Scientist: What surface of the target does this nanobody cover?

Colleague: It covers a group of strands and neighbouring loops on an OmpA-like domain-containing protein from Burkholderiaceae. The surface mixes acidic and polar side chains with nonpolar patches.

Scientist: Here is the target, which may be one domain of the protein: MKIRNTLAAFLLLSAGVTYACMPGQNFDVYFSSGSAAVSSSEILRLANWLVDQRIKYPTQEVLQVDGRAEDHERNARALAKARLQAVVSILKTQHFNQVPVDEHYGVYRSDDVGNGRRVEISILPACPNPCCSDGDMPTKR

And here is the starting nanobody: QLQLVESGGGLVQAGGSMRLSCAASRNVGKDLVGWHRQAPGKQRELVAKIFPRYTKYADSVKGRFTISRDNTKNTVYLQMNSLKVEDTAVYYCAAVPPDENAAYWGQGTQVTVSS

This is the structural model for those sequences.
């Protein structure tokens, strides 16, 4: 039997799944069209999420906040910046600023992004946390 | 379920360069993505990791290796320069999605550095 099962060698390319922690945390704050105002419901939703973050991941390695607007919104770049500033102000008021906030803003083009009227919050928890290992990247334990 | 496929490994002389690719089945721009390696008889170790606009490297590769991401291709790269024989290992791509309990691993790609 010669090399006729070459296709079988690629059937094992599926990534193995290991049970691991969820060290990267993301939250999106949404806005009405043309507005940089954070609604009362979004403030409450963000505040509750920040409490959960403090309980599960008391320290952060990275905190990033990206203000976004859609290209058809009036003064889209300035609007993205204003949205960023509004959410960063809430983070500061909630004392969620123990590491420097990496701030960025930009405009989504008219493309497949579902709702580009948002601020994107991304957190990488610091070690020690349940996801840390000797090697820095979470492994199943 | 996230699938990761590494490519770009092979044989290279010491001092040479090589680029590994990790093709993901979806955009991983918000995932924690890392390259690990396992040399014969050694434990698997982190080489580099990337989070949105954040990278970190093992001391043994700092200044020689660069992790990067192209979200238009759903691909994470490891550029390896000034390769040494001790860089010989199987290199694995791993990703941890933000709202999941699992790390996903590729099958690995062999890198062999000859003197």

How do they meet?

Colleague: The structures and binding effects are all computed, so experiments might show something different. Numbering is sequential along each chain, with no antibody scheme. In the binder's CDR2, F51 and Y54 rest against target L124, K49 pairs with target E61, and R53 pairs with target D66 and D102. From CDR1, K30 reaches target D28, while CDR3 touches target M22 and N26.

Scientist: Taking that as the current lead, what happens with L32V in CDR1 plus A94Y and D99T in CDR3?

Colleague: This mutant is predicted to be very harmful. Binder L32 lies against target P23 and L124, whereas A94 and D99 have no lasting contacts. Valine may fall short of that nonpolar patch, but the mutant cannot be placed reliably on the target, and any of the edits could be responsible.

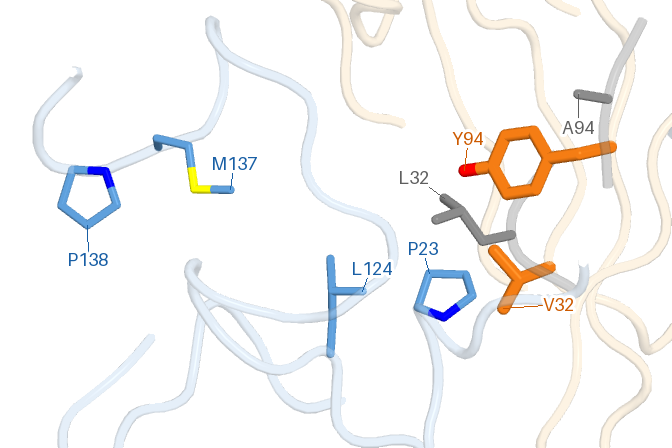
L32V and A94Y near target P23, L124, M137 and P138, with old side chains gray, new ones orange and target residues blue. Dashes in these pictures mark polar contacts in a single prediction; a bond that most other predictions lack is treated as absent in the text.

Scientist: How about F51N and P52I in CDR2, with A95R in CDR3?

Colleague: Together they are predicted to be very harmful, leaving no dependable binding arrangement. Binder F51 covers target G24, S122, I123 and L124, P52 has a backbone hydrogen bond with target Q64, and A95 has no stable partner. Trading a broad ring for a small amide plausibly costs packing, though that edit is not isolated.

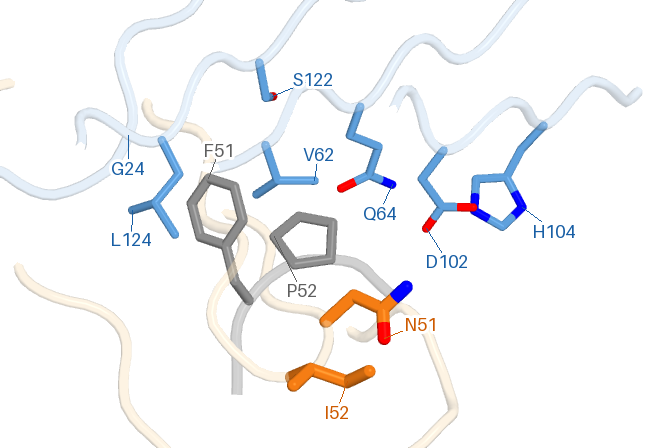
F51N and P52I beside target G24, Q64, S122 and L124.

Scientist: And P52Y alone?

Colleague: That is predicted to be helpful, and it joins the current lead. Tyrosine settles against target S122, and the backbone hydrogen bond with target Q64 passes from binder position 52 to F51. The larger side chain seems to add contact while the loop keeps its anchor.

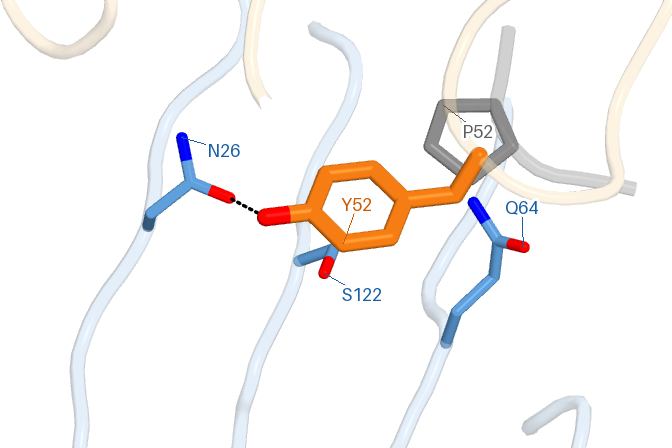
P52Y with target N26, Q64 and S122.

Scientist: What do L32Q, R53E and Y54R do?

Colleague: They are predicted to be strongly harmful. In the current lead, L32 and Y54 touch nonpolar target residues, Y54 hydrogen-bonds to target E61, and R53 pairs with target D66 and D102. Glutamate at 53 would face those acids and could be repelled, but the mutant's placement is uncertain and the edits' effects cannot be separated.

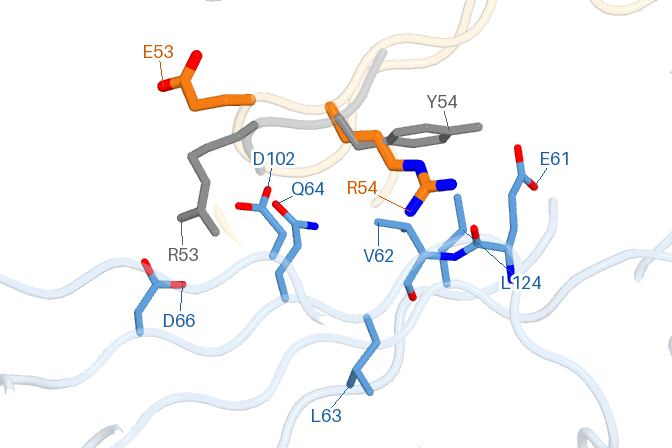
Y54R and R53E overlaid on the earlier pose, near target E61, D66, D102 and L124.

Scientist: What about K56R in CDR2 with N101E in CDR3?

Colleague: The pair is predicted to be very harmful, and no clear docking emerges. Binder K56 forms a salt bridge with target E61, and N101 grazes target A20. Arginine keeps the positive charge, so these contacts do not readily explain the loss.

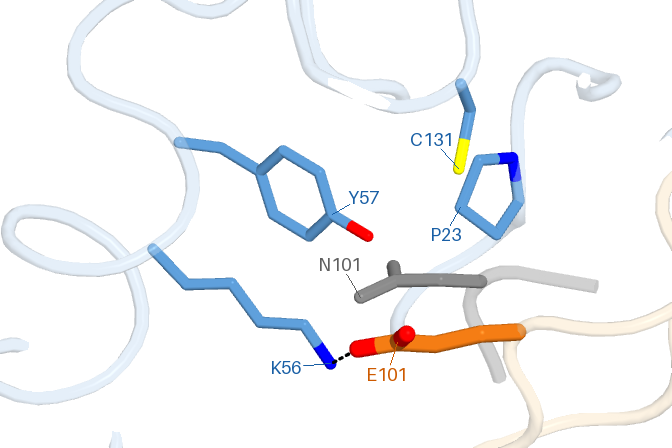
N101E with the target's P23, K56, Y57 and C131.

Scientist: How does Y54R fare by itself?

Colleague: Even alone, it is predicted to be very harmful, with no trustworthy fit. Tyrosine hydrogen-bonds to target E61 while lying against E61, V62 and L124. Arginine could in principle pair with the acid, so the result suggests that the ring's shape and packing matter more here than opposite charge.

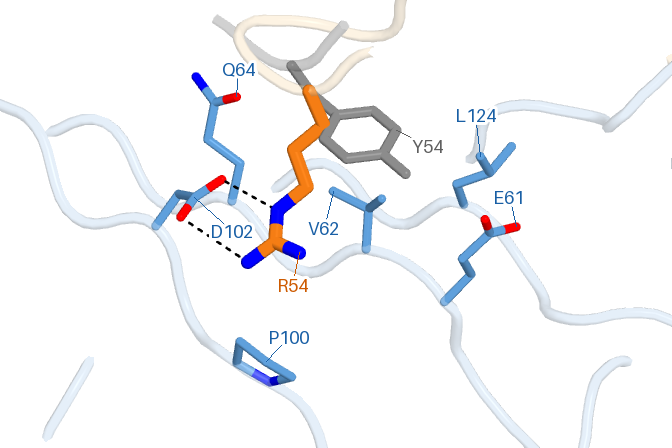
Y54R among target E61, V62, Q64 and L124.

Scientist: And K49R, in CDR2?

Colleague: It is predicted to be severely harmful. The lysine forms a salt bridge with target E61, but with arginine the binder finds no convincing position. Since the charge is unchanged, the bulkier guanidinium group may be hard to accommodate.

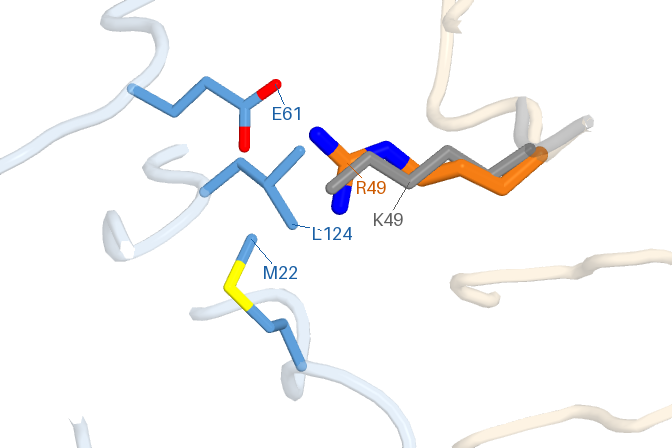
K49R superimposed on the earlier pose, with target M22, E61 and L124.

Scientist: What comes of R53T with A103W in CDR3?

Colleague: This mutant is predicted to be harmful. Threonine still touches target H104 but gives up arginine's salt bridges to target D66 and D102, along with its hydrogen bonds. Binder position 103 merely trades a faint contact with target A20 for one with C131. The binder shifts, with F51 losing its backbone bond to target Q64 and Y52 gaining a hydrogen bond to target S122. The lost polar contacts are a plausible cause, though tryptophan may contribute.

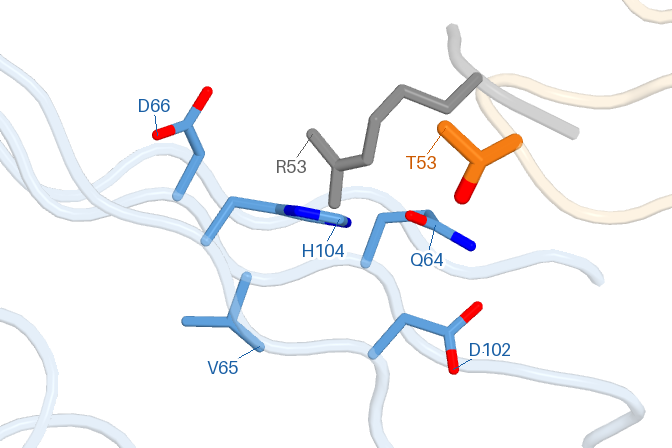
R53T facing target Q64, D66, D102 and H104.

Scientist: And Y54V with A102L in CDR3?

Colleague: Those edits are predicted to be very harmful, leaving the complex poorly defined. Binder A102 only brushes target A20, while Y54 engages target E61, V62 and L124. Valine lacks tyrosine's reach and hydroxyl, which fits a need for that side chain, although A102L could share the blame.

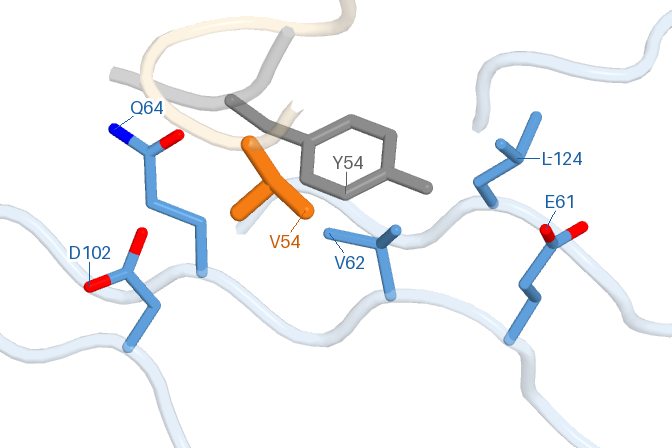
Y54V beside target E61, V62 and L124.

Scientist: What does K49V do?

Colleague: It is predicted to be helpful, and this mutant becomes the current lead. The salt bridge to target E61 disappears, and valine finds no regular partner. As the binder shifts, Y54 gains a backbone hydrogen bond with target Q64 but stops packing against E61, and binder L32 leaves target L124. A smaller residue may let CDR2 settle differently, though the contacts alone do not clearly explain the gain.

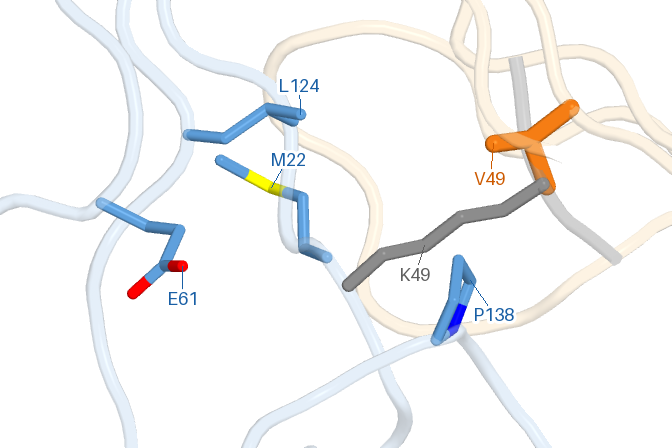
K49V with target M22, E61, L124 and P138.

Scientist: How about F51L, K56R and N101D?

Colleague: The combination is predicted to be highly harmful, with no reliable placement. Binder F51 spans target G24 and S122 through L124, while N101 touches target A20 and shares a backbone hydrogen bond with C21. Binder K56 now has no persistent contact. Leucine may cover the patch less well than a flat ring, but no single edit can be blamed.

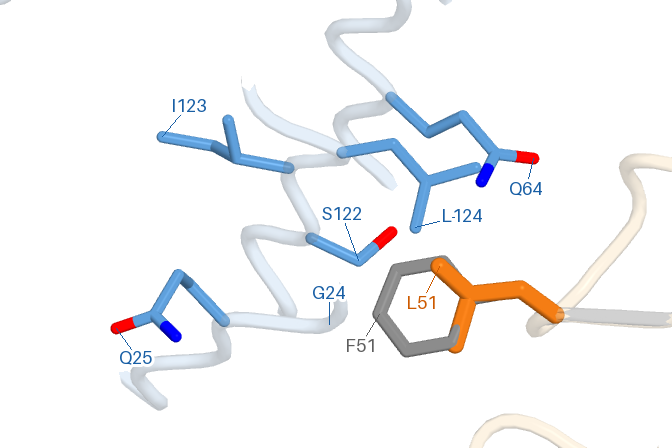
F51L overlaid on the earlier pose, against target G24, S122, I123 and L124.

Scientist: What about D99G?

Colleague: That edit is predicted to be very harmful, and the binding arrangement becomes uncertain. Binder D99 only skims target M22, so direct contact does not explain it. Aspartate may help hold CDR3 in shape, whereas glycine allows more backbone freedom.

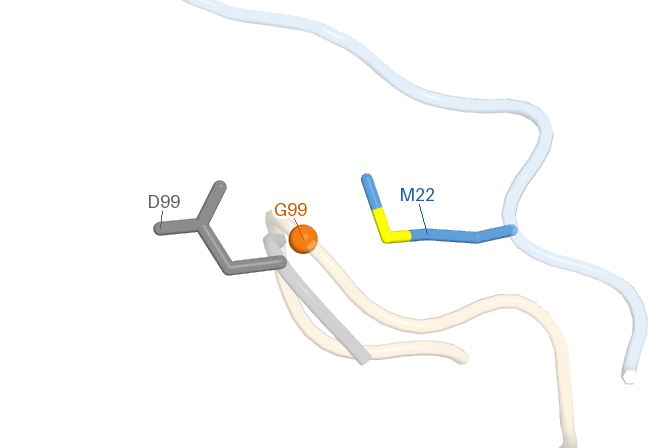
D99G placed on the earlier pose, near target M22.

Scientist: And D99M with E100F?

Colleague: These are predicted to be very harmful too, giving no credible docking. Both binder acids lightly touch target M22, and E100 also grazes target C21. Nonpolar replacements might seem suited to those neighbours, but the acids may matter for the loop's own conformation.

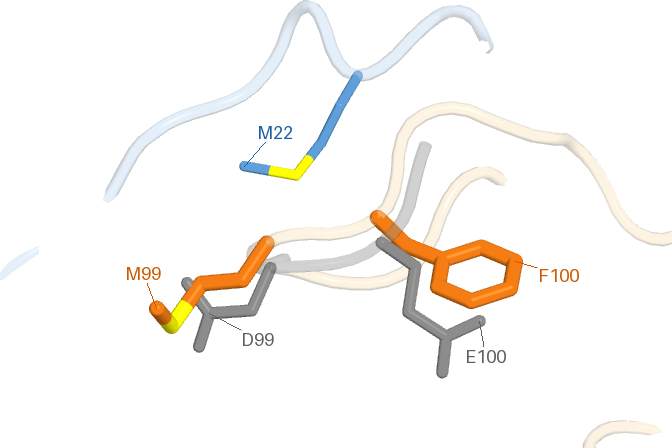
D99M and E100F laid over the earlier pose, beside target M22.

Scientist: What happens with N101P?

Colleague: It is predicted to be harmless, making essentially no difference, so the current lead stays. Asparagine's packing against target A20 and backbone bond with C21 give way to glancing contacts with target C21 and K140. That backbone bond appears dispensable.

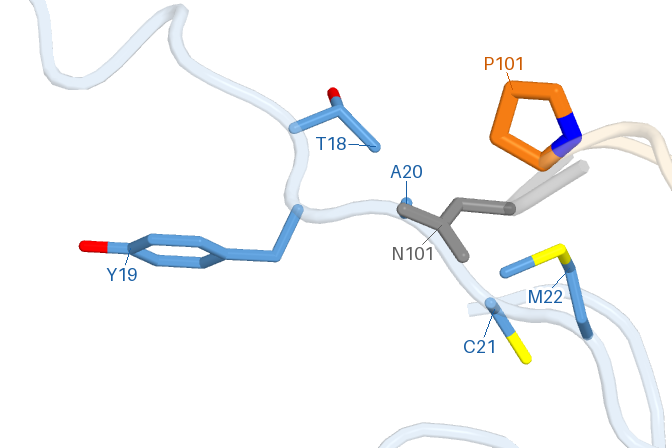
N101P alongside target T18, Y19, A20, C21 and M22.

Scientist: What about K30R, V49K and R53H?

Colleague: Together they are predicted to be helpful, and all enter the current lead. Binder R30 keeps the backbone bond with target N26 and the salt bridge with D28, though it approaches the target's positive R118. Restored K49 pairs with target E61. H53 loses arginine's salt bridges but hydrogen-bonds to target D66 and retains the Q64 and H104 contacts. The binder shifts, letting Y52 hydrogen-bond to target N26 and Y54 lean on target E61 again. The gain belongs to the set, so it does not show that lysine beats valine at 49.

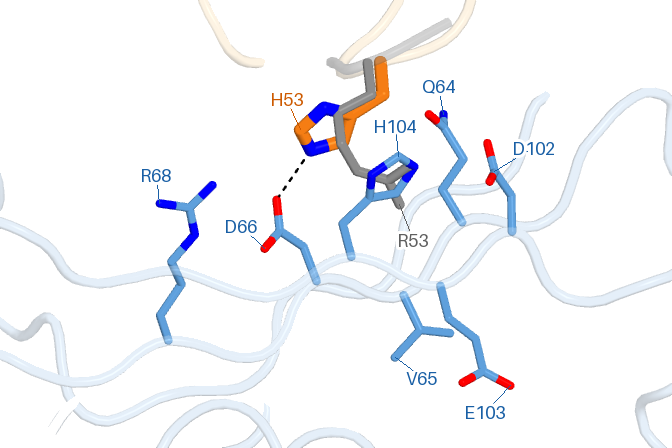
R53H near target Q64, D66, D102 and H104.

Scientist: And P98S with N101P, both in CDR3?

Colleague: This pair is predicted to be helpful and is carried forward. Serine's hydroxyl suits the amide of target N26, and a hydrogen bond replaces proline's packing there. P101 keeps the contact with target A20. Binder Y52 lets go of target N26, while R30 gains packing and hydrogen bonding there and bonds to the backbone of target I121. The reorganized polar network may explain the benefit, but P98S is not seen alone.

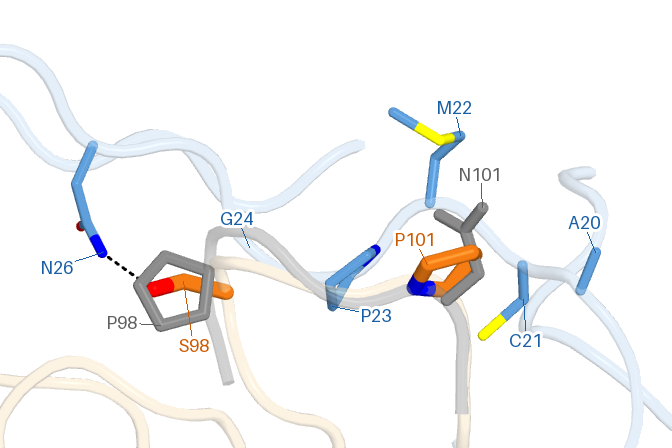
N101P and P98S with target A20, C21, M22 and N26.

Scientist: How do R30Q and K49S fare?

Colleague: They are predicted to be very harmful. Binder R30 forms salt bridges with target D28 and E120 and hydrogen bonds with N26, I121 and S122, whereas glutamine hardly reaches N26. S49 loses lysine's pairing with target E61 and D136, and binder Y52 trades its Q64 and D66 contacts on the target for a bond to N26. Because valine at 49 is tolerated in an earlier setting, losing arginine seems the likelier cause, though that is unproven.

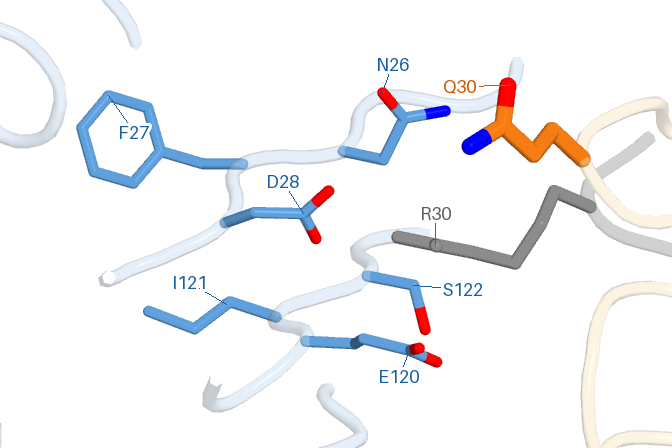
R30Q beside target N26, D28, E120, I121 and S122.

Scientist: What about Y52D with P101A?

Colleague: That mutant is predicted to be harmful. Binder Y52 lies across target Q64, D66, E120 and S122, hydrogen-bonding to the acids. Aspartate touches Q64 and bonds to S122, but brings negative charge close to D66, which probably costs something. Binder A101 only brushes target T18 through M22, and R30 loses hydrogen bonds to target N26, I121 and S122. Either edit may contribute.

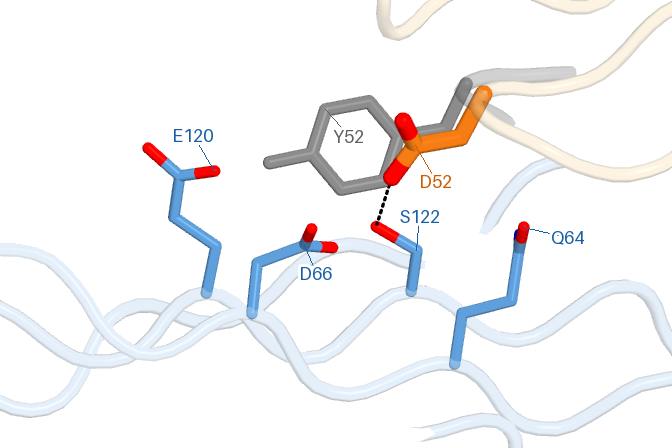
Y52D among target Q64, D66, E120 and S122.

Scientist: Which design comes out best overall?

Colleague: The one carrying K30R, P52Y, R53H, P98S and N101P, with lysine back at 49. It is predicted to bind far better than the start, and its interface is modelled with confidence. Its sequence is: QLQLVESGGGLVQAGGSMRLSCAASRNVGRDLVGWHRQAPGKQRELVAKIFYHYTKYADSVKGRFTISRDNTKNTVYLQMNSLKVEDTAVYYCAAVPSDEPAAYWGQGTQVTVSS

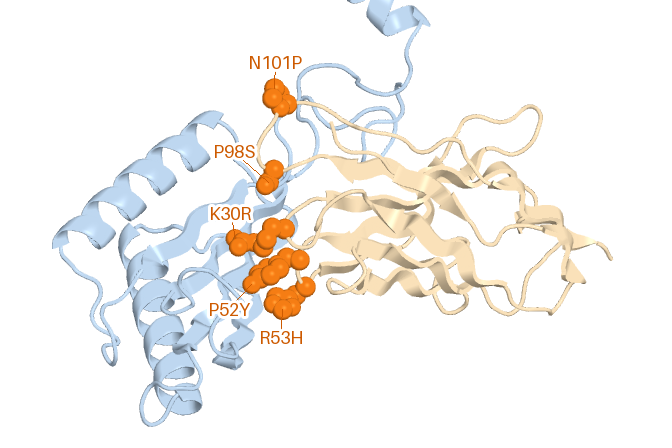
The whole final complex, with the target pale blue, the binder pale orange and side chains that differ from the start as orange spheres.

Scientist: So what does this target want from a binder?

Colleague: The predictions favor an aromatic CDR2: F51 over target G24 and S122 through L124, Y52 offering its hydroxyl to target D66 and E120, and Y54 against target E61, V62 and L124. Binder position 53 suits a hydrogen-bond donor that reaches target D66, such as histidine or arginine. The favored combination also has arginine at 30 linking target D28 and E120, and serine at 98 beside target N26. Position 49 accepts lysine or valine, depending on its surroundings. Framework residues, including L46 and W105, cover the target loop from D136 to R141, although no edit probes them.

The predictions argue against removing the CDR2 rings, putting arginine at 49 or 54, or pointing acids from 52 or 53 toward the target's acids, though some of that evidence comes from combined edits. They also favor keeping binder D99: it makes little contact, yet every mutant that replaces it fares much worse.